# Fitting a minibinder to the loops of a DUF1540 protein

A phenylalanine is the only aromatic residue in a patch of loops on the target, a DUF1540 domain-containing protein from Candidatus Firestonebacteria. The design to be fitted to this surface is a minibinder of 77 residues.

Target sequence: MIRKEKSQDRCKDLAGSIVKACKVESCSFNRNSRCHALAITIGDGSRPRCDTFVQEKAEGGIETETVVGACKVASCGHNKNLICKANFIDIIFRNKYPHCNTFQTKYLLKV

Starting binder sequence: QPSRMFRRLLRQFRITMRSILRNVKNLGELDEIIERIRTAEELLKKFTEFLRKNAGEEDYREAMLILKLYVEAMKQQ

Co-folded model of the target and the binder:
Amino acid sequence: MIRKEKSQDRCKDLAGSIVKACKVESCSFNRNSRCHALAITIGDGSRPRCDTFVQEKAEGGIETETVVGACKVASCGHNKNLICKANFIDIIFRNKYPHCNTFQTKYLLKV
Amino acid sequence: QPSRMFRRLLRQFRITMRSILRNVKNLGELDEIIERIRTAEELLKKFTEFLRKNAGEEDYREAMLILKLYVEAMKQQ
């Protein structure tokens, strides 16, 4: 029988930013305002949306600290080559979609 | 039910892994390459743990084929 130990690693050295909270209660991976997916992907085109969102009744995921596995939002100042460099992120429900609330544009608008 | 969750996680694993490993060979900086590989390794570890706890025989076999592909891709970087 394999060990049932929770992941106890804080793998910020090895992985993207930790998903500290997710307020999207309708997501199958959400339990108690925390994400339990293996990892999430942020980005839907240029929008900082959670691309891992699943709206289903069955609970999913695993007991672990979920990280941002990849962020496709190139306009975010925290994004370095698909890796989120923020200390942590929060996911909120905004404009009827889960969004990274930590998003910070790195671009000044051009004329 | 478990099979549906497995397929969703597998799909998200594949999409995320592909994104992490995209153009790794073309990165000019060793630190960037190392960071990408470490992120991929962490994701592999998490997915393997999920499989060990939750996958049936068919799902496990499918996942192992996919994991082998990503391990090979990581070696080729």

Every structure and outcome here comes from computation, and none has been confirmed by experiment. Each mutant is made from the best design so far and compared with it. Mutations are always in the binder, and residues belong to the binder unless identified as the target's.

## 1. Q1S/T39I

Problem: How does Q1S/T39I rate as a change to predicted binding?

Solution: Beneficial, most likely, and both mutations are carried forward. The starting design cannot be placed reliably on the target, but this mutant can. In helix 2, I39 rests against target A15, G16 and G69, small residues that plausibly suit a nonpolar side chain better than threonine's hydroxyl. S1, at the chain's tip, makes no lasting contact. T39I is the likelier cause, though it is not tested alone.

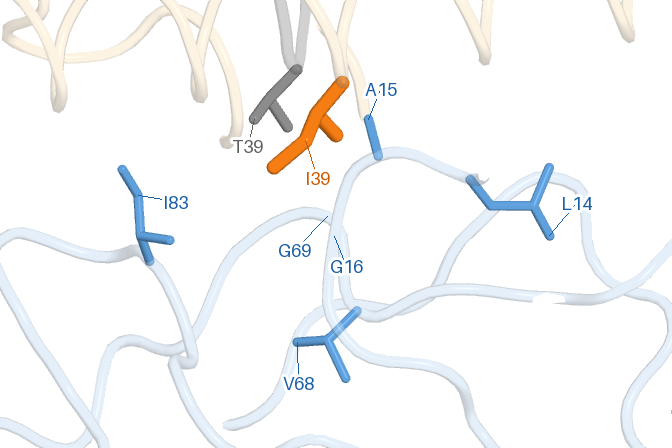
T39I beside target A15, G16, G69 and I83, with the old side chain gray, the new one orange and target residues blue. Each close-up shows one of several predicted models, with close polar atoms joined by dashes; some don't hold up in repeat predictions, and the text doesn't count them.

## 2. M5N/R8T/K46L

Problem: Choose one label for the predicted effect of M5N/R8T/K46L: beneficial, detrimental or neutral.

Solution: Detrimental, so the mutant is dropped. Beforehand, in helix 1, M5 touches target G60, while R8 lies on target F29 and forms a salt bridge with target E56. In helix 2, K46 hydrogen-bonds to the backbone of target L38 and E65. Afterward, no dependable binding arrangement emerges. Threonine cannot form that bridge, nor leucine those hydrogen bonds, but any of the mutations could be responsible.

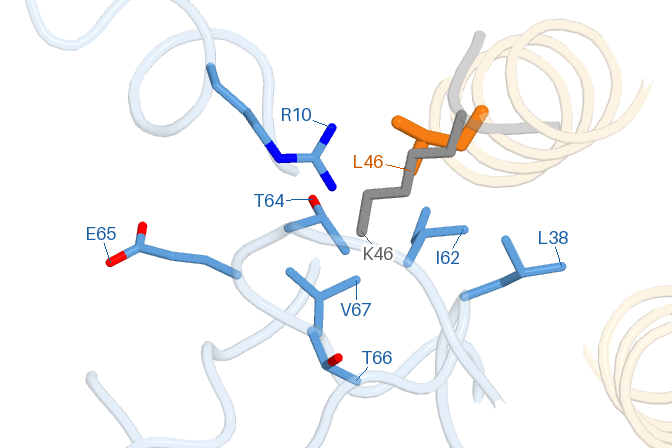
K46L with target L38, T64 and E65.

## 3. F13L/E29T

Problem: After F13L/E29T, does predicted binding go down?

Solution: No, it stays about level, and neither mutation is kept. In helix 1, L13 meets target L38 as phenylalanine did. In the binder's loop, T29 gives up the glutamate's salt bridge to target K80. Elsewhere, some contacts disappear, while L9 reaches target I62 and L43 reaches target A39, so gains may offset losses.

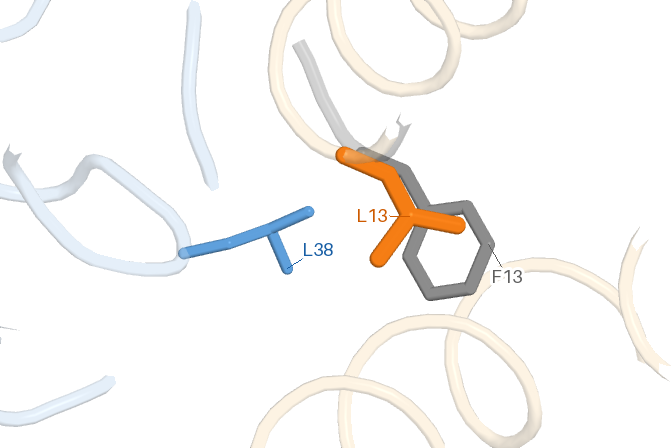
F13L next to target L38.

## 4. L9F

Problem: Is the binder expected to bind better with L9F?

Solution: No, worse, and leucine stays. L9 in helix 1 sits against target G61, whereas the phenylalanine version finds no convincing placement. A rigid aromatic ring may be too bulky so close to the target's backbone.

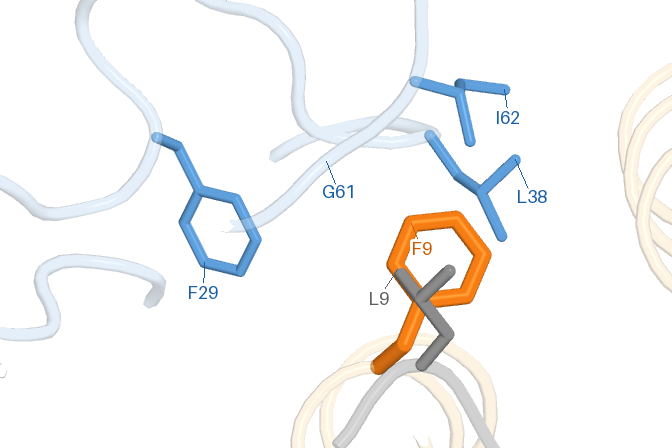
L9F among target F29, L38, G61 and I62.

## 5. Q12R

Problem: Rate Q12R as a modification to modelled binding.

Solution: Very harmful, most likely, and it is discarded. Q12 in helix 1 hydrogen-bonds to the backbone of target A39 and leans on target T52. With arginine, the binder's position becomes uncertain. A longer, charged side chain probably cannot reproduce glutamine's close polar fit.

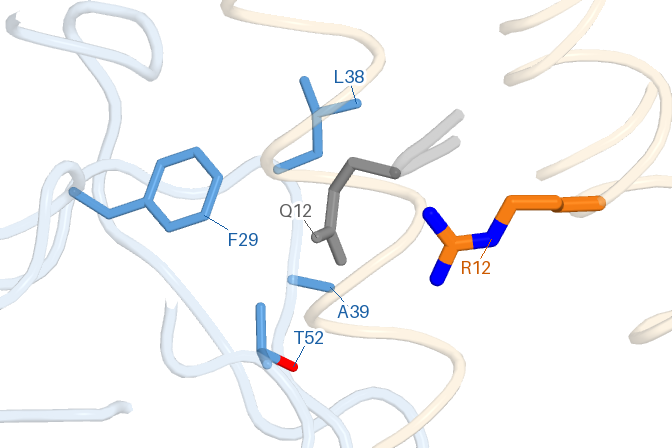
Q12R, laid onto the earlier design's pose, with target L38, A39 and T52.

## 6. E42Q

Problem: Is E42Q predicted to be beneficial, detrimental or neutral?

Solution: Beneficial, and it joins the best design so far. E42 in helix 2 has no consistent partner, but Q42 nestles against target L14 and A15 and hydrogen-bonds to the latter's backbone. A neutral amide is presumably easier than a carboxylate to settle beside nonpolar residues, and it can donate hydrogen bonds as well as accept them.

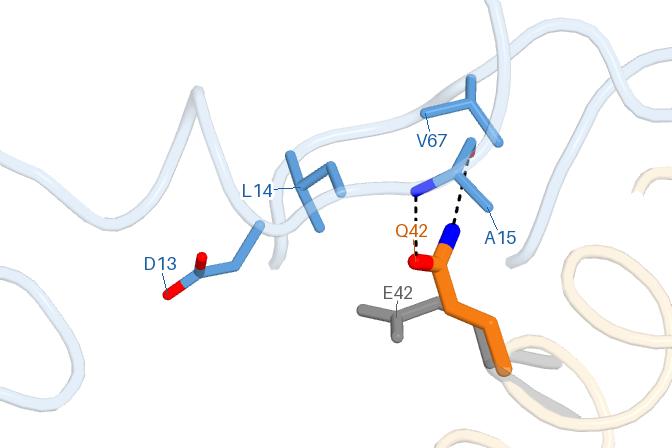
E42Q near target D13, L14, A15 and V67.

## 7. N23E/R38K/L43G

Problem: Does computed binding fall after N23E/R38K/L43G?

Solution: Yes, steeply, and the mutant is set aside. Originally, loop residue N23 touches target L82, while R38 and L43 in helix 2 touch target A15 and L38, respectively. The mutant yields no trustworthy complex. Glycine removes a hydrophobic side chain and tends to loosen helices, making L43G a reasonable but unproven suspect.

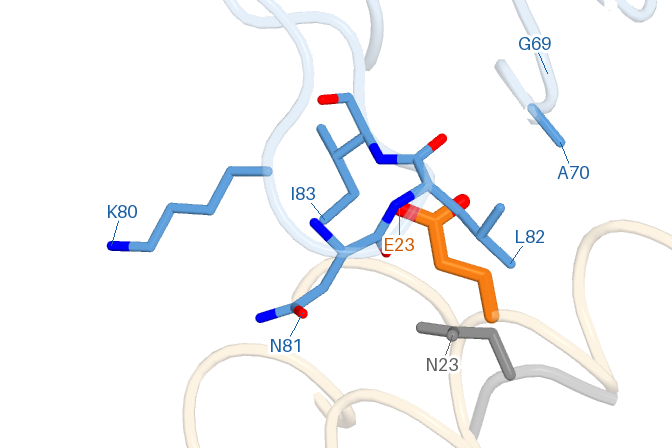
N23E, superimposed on the earlier design's pose, with target N81, L82 and I83.

## 8. I15D/E32D/F50W

Problem: Does I15D/E32D/F50W give better predicted binding?

Solution: Yes, better, and all three are carried forward. In helix 2, E32 hydrogen-bonds to target N81, whereas the shorter D32 forms a salt bridge with target K80, which binder E29 now engages too. W50, on the same helix, covers target I62 as phenylalanine did. Position 15 in helix 1 has no regular contact either way. Better charge pairing or the broader ring may help, but their effects cannot be separated.

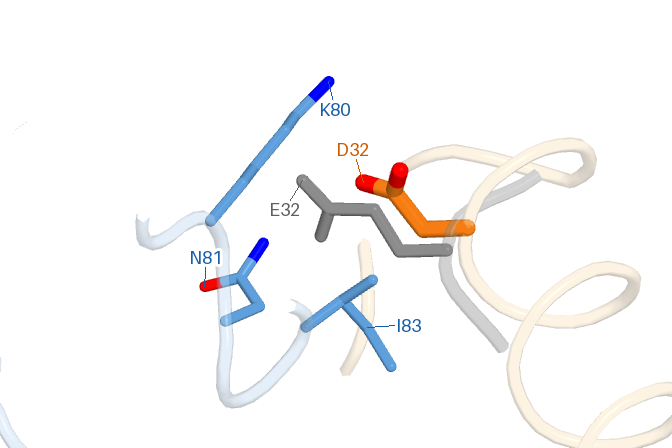
E32D with target K80, N81 and I83.

## 9. R8M/D32E/F47Q

Problem: How should R8M/D32E/F47Q be rated for expected binding?

Solution: Strongly harmful, most likely, so nothing is kept. The mutant has no clear seat on the target. Methionine cannot replace R8's salt bridge to target E56 or its hydrogen bond to target S28. D32E lengthens a partner of target K80, and F47Q makes a helix 2 contact with target L38 polar. Each could contribute.

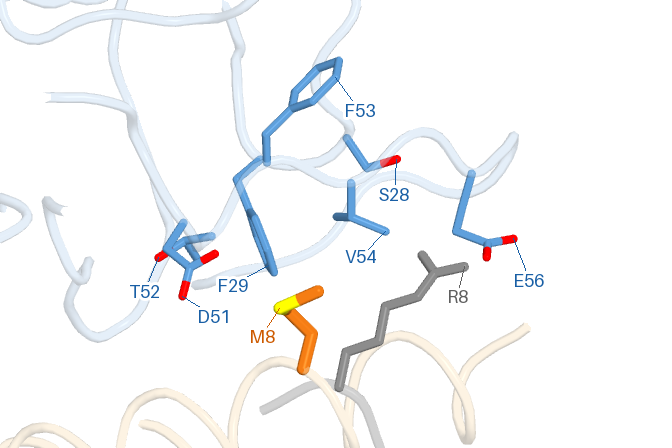
R8M beside target S28, F29 and E56.

## 10. L9M

Problem: Which label fits the prediction for L9M: beneficial, detrimental or neutral?

Solution: Neutral, so leucine remains. L9 now lies against target F29 and L38. Methionine preserves both contacts and reaches target G61, although R8 loses its hydrogen bond to target S28. A flexible nonpolar chain seems to fit where the phenylalanine ring fares poorly.

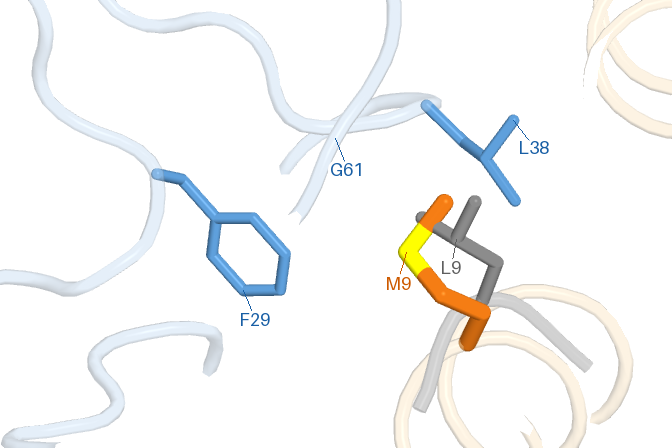
L9M with target F29, L38 and G61.

## 11. R8L/L9I/R36Y

Problem: With R8L/L9I/R36Y, does modelled binding weaken?

Solution: Yes, it weakens, and the mutant is dropped. L8 touches target V54 and E56 but lacks arginine's salt bridge, hydrogen bond and contact with target F29. I9 retains leucine's partners. In helix 2, Y36 keeps R36's hydrogen bond to the backbone of target N81 and adds backbone bonds to target L82 and I83. The losses at position 8 may outweigh these additions: extra contacts do not guarantee a better design.

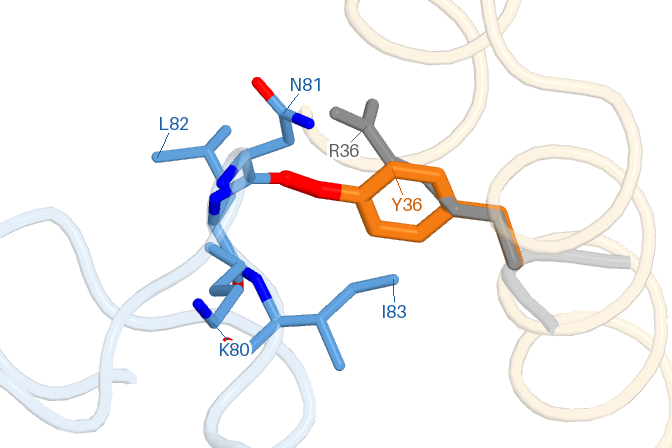
R36Y alongside target N81, L82 and I83.

## 12. F47H

Problem: Is the binder predicted to hold the target better with F47H?

Solution: No, far worse, and phenylalanine stays. F47 presses on target L38, while the histidine version cannot be positioned with confidence. Histidine is also a ring, but smaller and more polar, which suggests that this spot depends on hydrophobic surface.

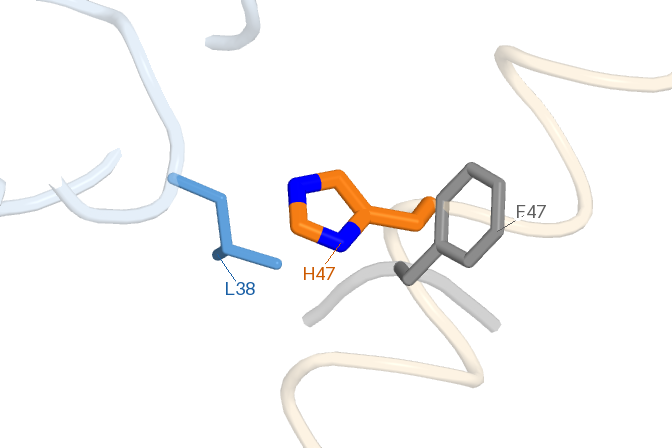
F47H beside target L38.

## 13. R8Q/L43R

Problem: Rate R8Q/L43R for its computed effect on binding.

Solution: Very harmful, most likely, and neither is retained. No reliable complex appears. Glutamine removes the charge that pairs R8 with target E56, and L43R introduces a charge where leucine meets target L38. Either mismatch could explain the decline.

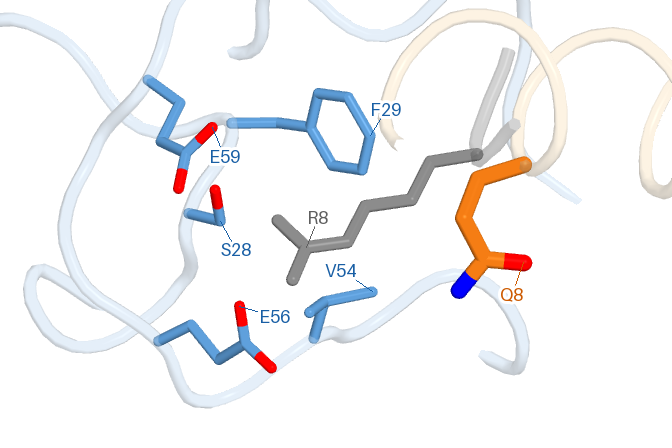
R8Q, overlaid on the earlier design's pose, with target S28, F29 and E56.

## 14. R4I/L9K/L27M

Problem: Label the expected effect of R4I/L9K/L27M as beneficial, detrimental or neutral.

Solution: Detrimental, so the best design so far stands. In helix 1, I4 forfeits R4's salt bridge to target E56. K9 trades leucine's packing against target F29 and L38 for a hydrogen bond to the backbone of target G61, probably a poor exchange. Loop residue 27 touches target N81 before and after, making it the least obvious cause.

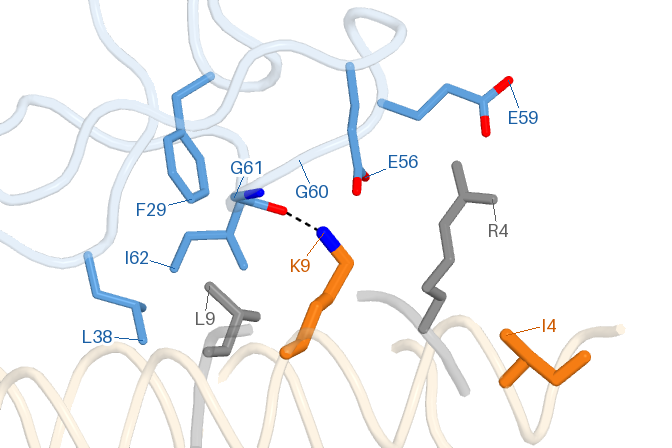
L9K and R4I with target F29, L38, E56 and G61.

## 15. F13I/I20R/I39N

Problem: Does predicted binding drop after F13I/I20R/I39N?

Solution: Yes, sharply, and the mutant is discarded. Beforehand, F13 only grazes target L38, I20 in helix 1 meets target G69, and I39 contacts target A15, G16 and I83. Afterward, the binder's placement is unresolved. Putting charged and polar groups where the isoleucines pack is a plausible cause, though no mutation is isolated.

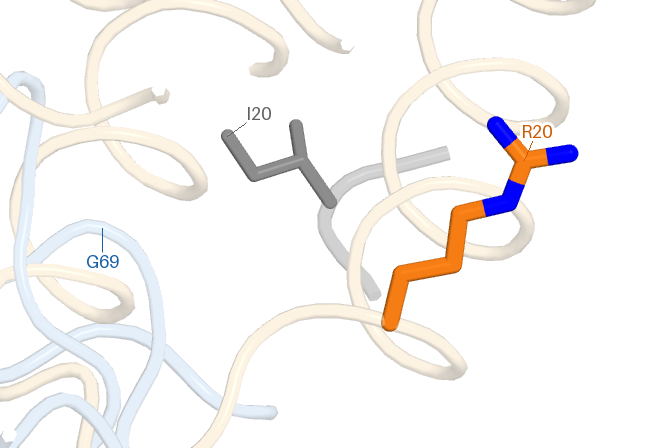
I20R, laid onto the earlier design's pose, near target G69.

## 16. I39L

Problem: Does modelled binding improve with I39L?

Solution: Yes, it improves, and the mutation is kept. Leucine holds on to target A15 but releases target G16 and I83. Elsewhere, Q12 and F13 gain packing against target L38 and S19 against target A70, while other contacts fade, including L9's with target L38. The local contacts do not explain the gain. Leucine may suit the helix better or let the binder settle differently.

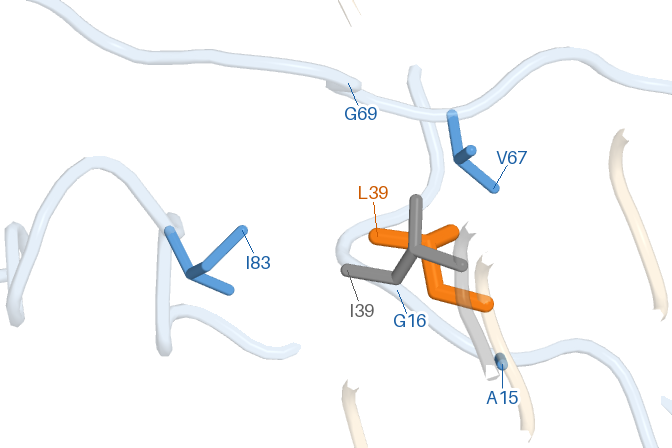
I39L among target A15, G16, G69 and I83.

## 17. M5V

Problem: How does M5V rate as a change to predicted binding?

Solution: Strongly harmful, most likely, so methionine stays. M5 spans target F29 and G60, whereas V5 touches target E59 and G60 and misses the ring. F13 and S19 also lose contacts. The short, branched valine apparently lacks the necessary reach and may shift how helix 1 sits.

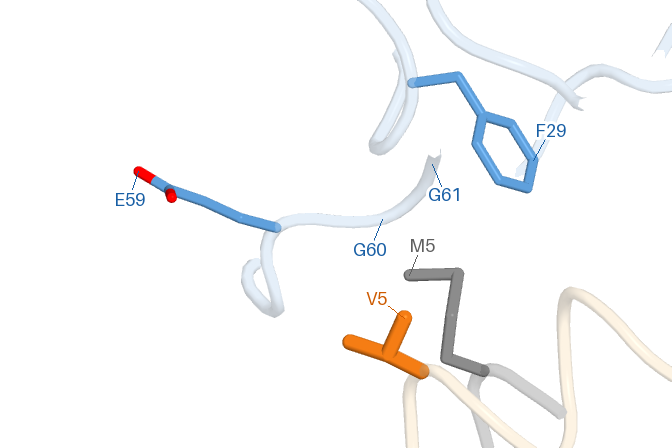
M5V with target F29, E59 and G60.

## The overall best design

Mutant 16 is the overall best, with far better predicted binding than the start and a confidently modelled interface. Relative to the start, it carries Q1S/I15D/E32D/T39L/E42Q/F50W.

Final binder sequence: SPSRMFRRLLRQFRDTMRSILRNVKNLGELDDIIERIRLAEQLLKKFTEWLRKNAGEEDYREAMLILKLYVEAMKQQ

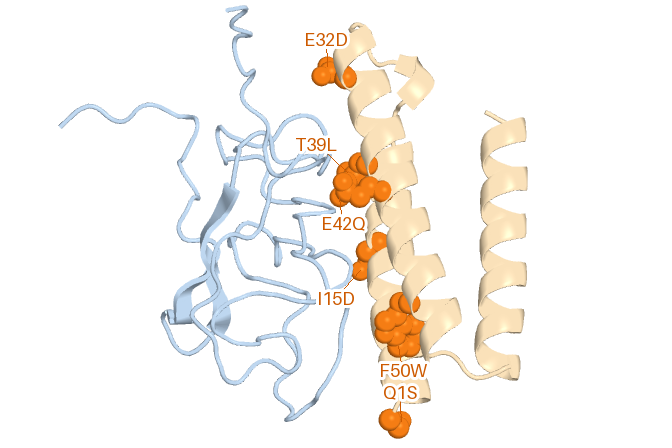
The whole final complex, with the target pale blue, the binder pale orange and side chains that differ from the start as orange spheres.

## What this target wants

The predictions favor nonpolar side chains around target F29 and L38. Binder M5 reaches the phenylalanine, while F13, L43 and F47 gather on the leucine. Single mutations support a long side chain at position 5 and a hydrophobic ring at 47. Nearby, position 9 accepts leucine or methionine. Against target A15, position 39 does best with leucine among the residues tried.

The target's loops also offer backbone for hydrogen bonding, and here the predictions favor glutamine at binder positions 12 and 42, each supported by a single mutation. R36, R38 and K46 add further backbone bonds. Complementary charges complete the interface: R8 pairs with target E56, and E29, D32 and E35 face the target's K80 and K85. Every mutant that replaces R8 fares worse, though always with other mutations present.

The changes to avoid, as far as the predictions go, are valine at 5, phenylalanine at 9, arginine at 12, glutamate at 42 and polar residues at 47. Less certainly, they also argue against removing the charge at 8 or the hydrophobic side chains at 39 and 43.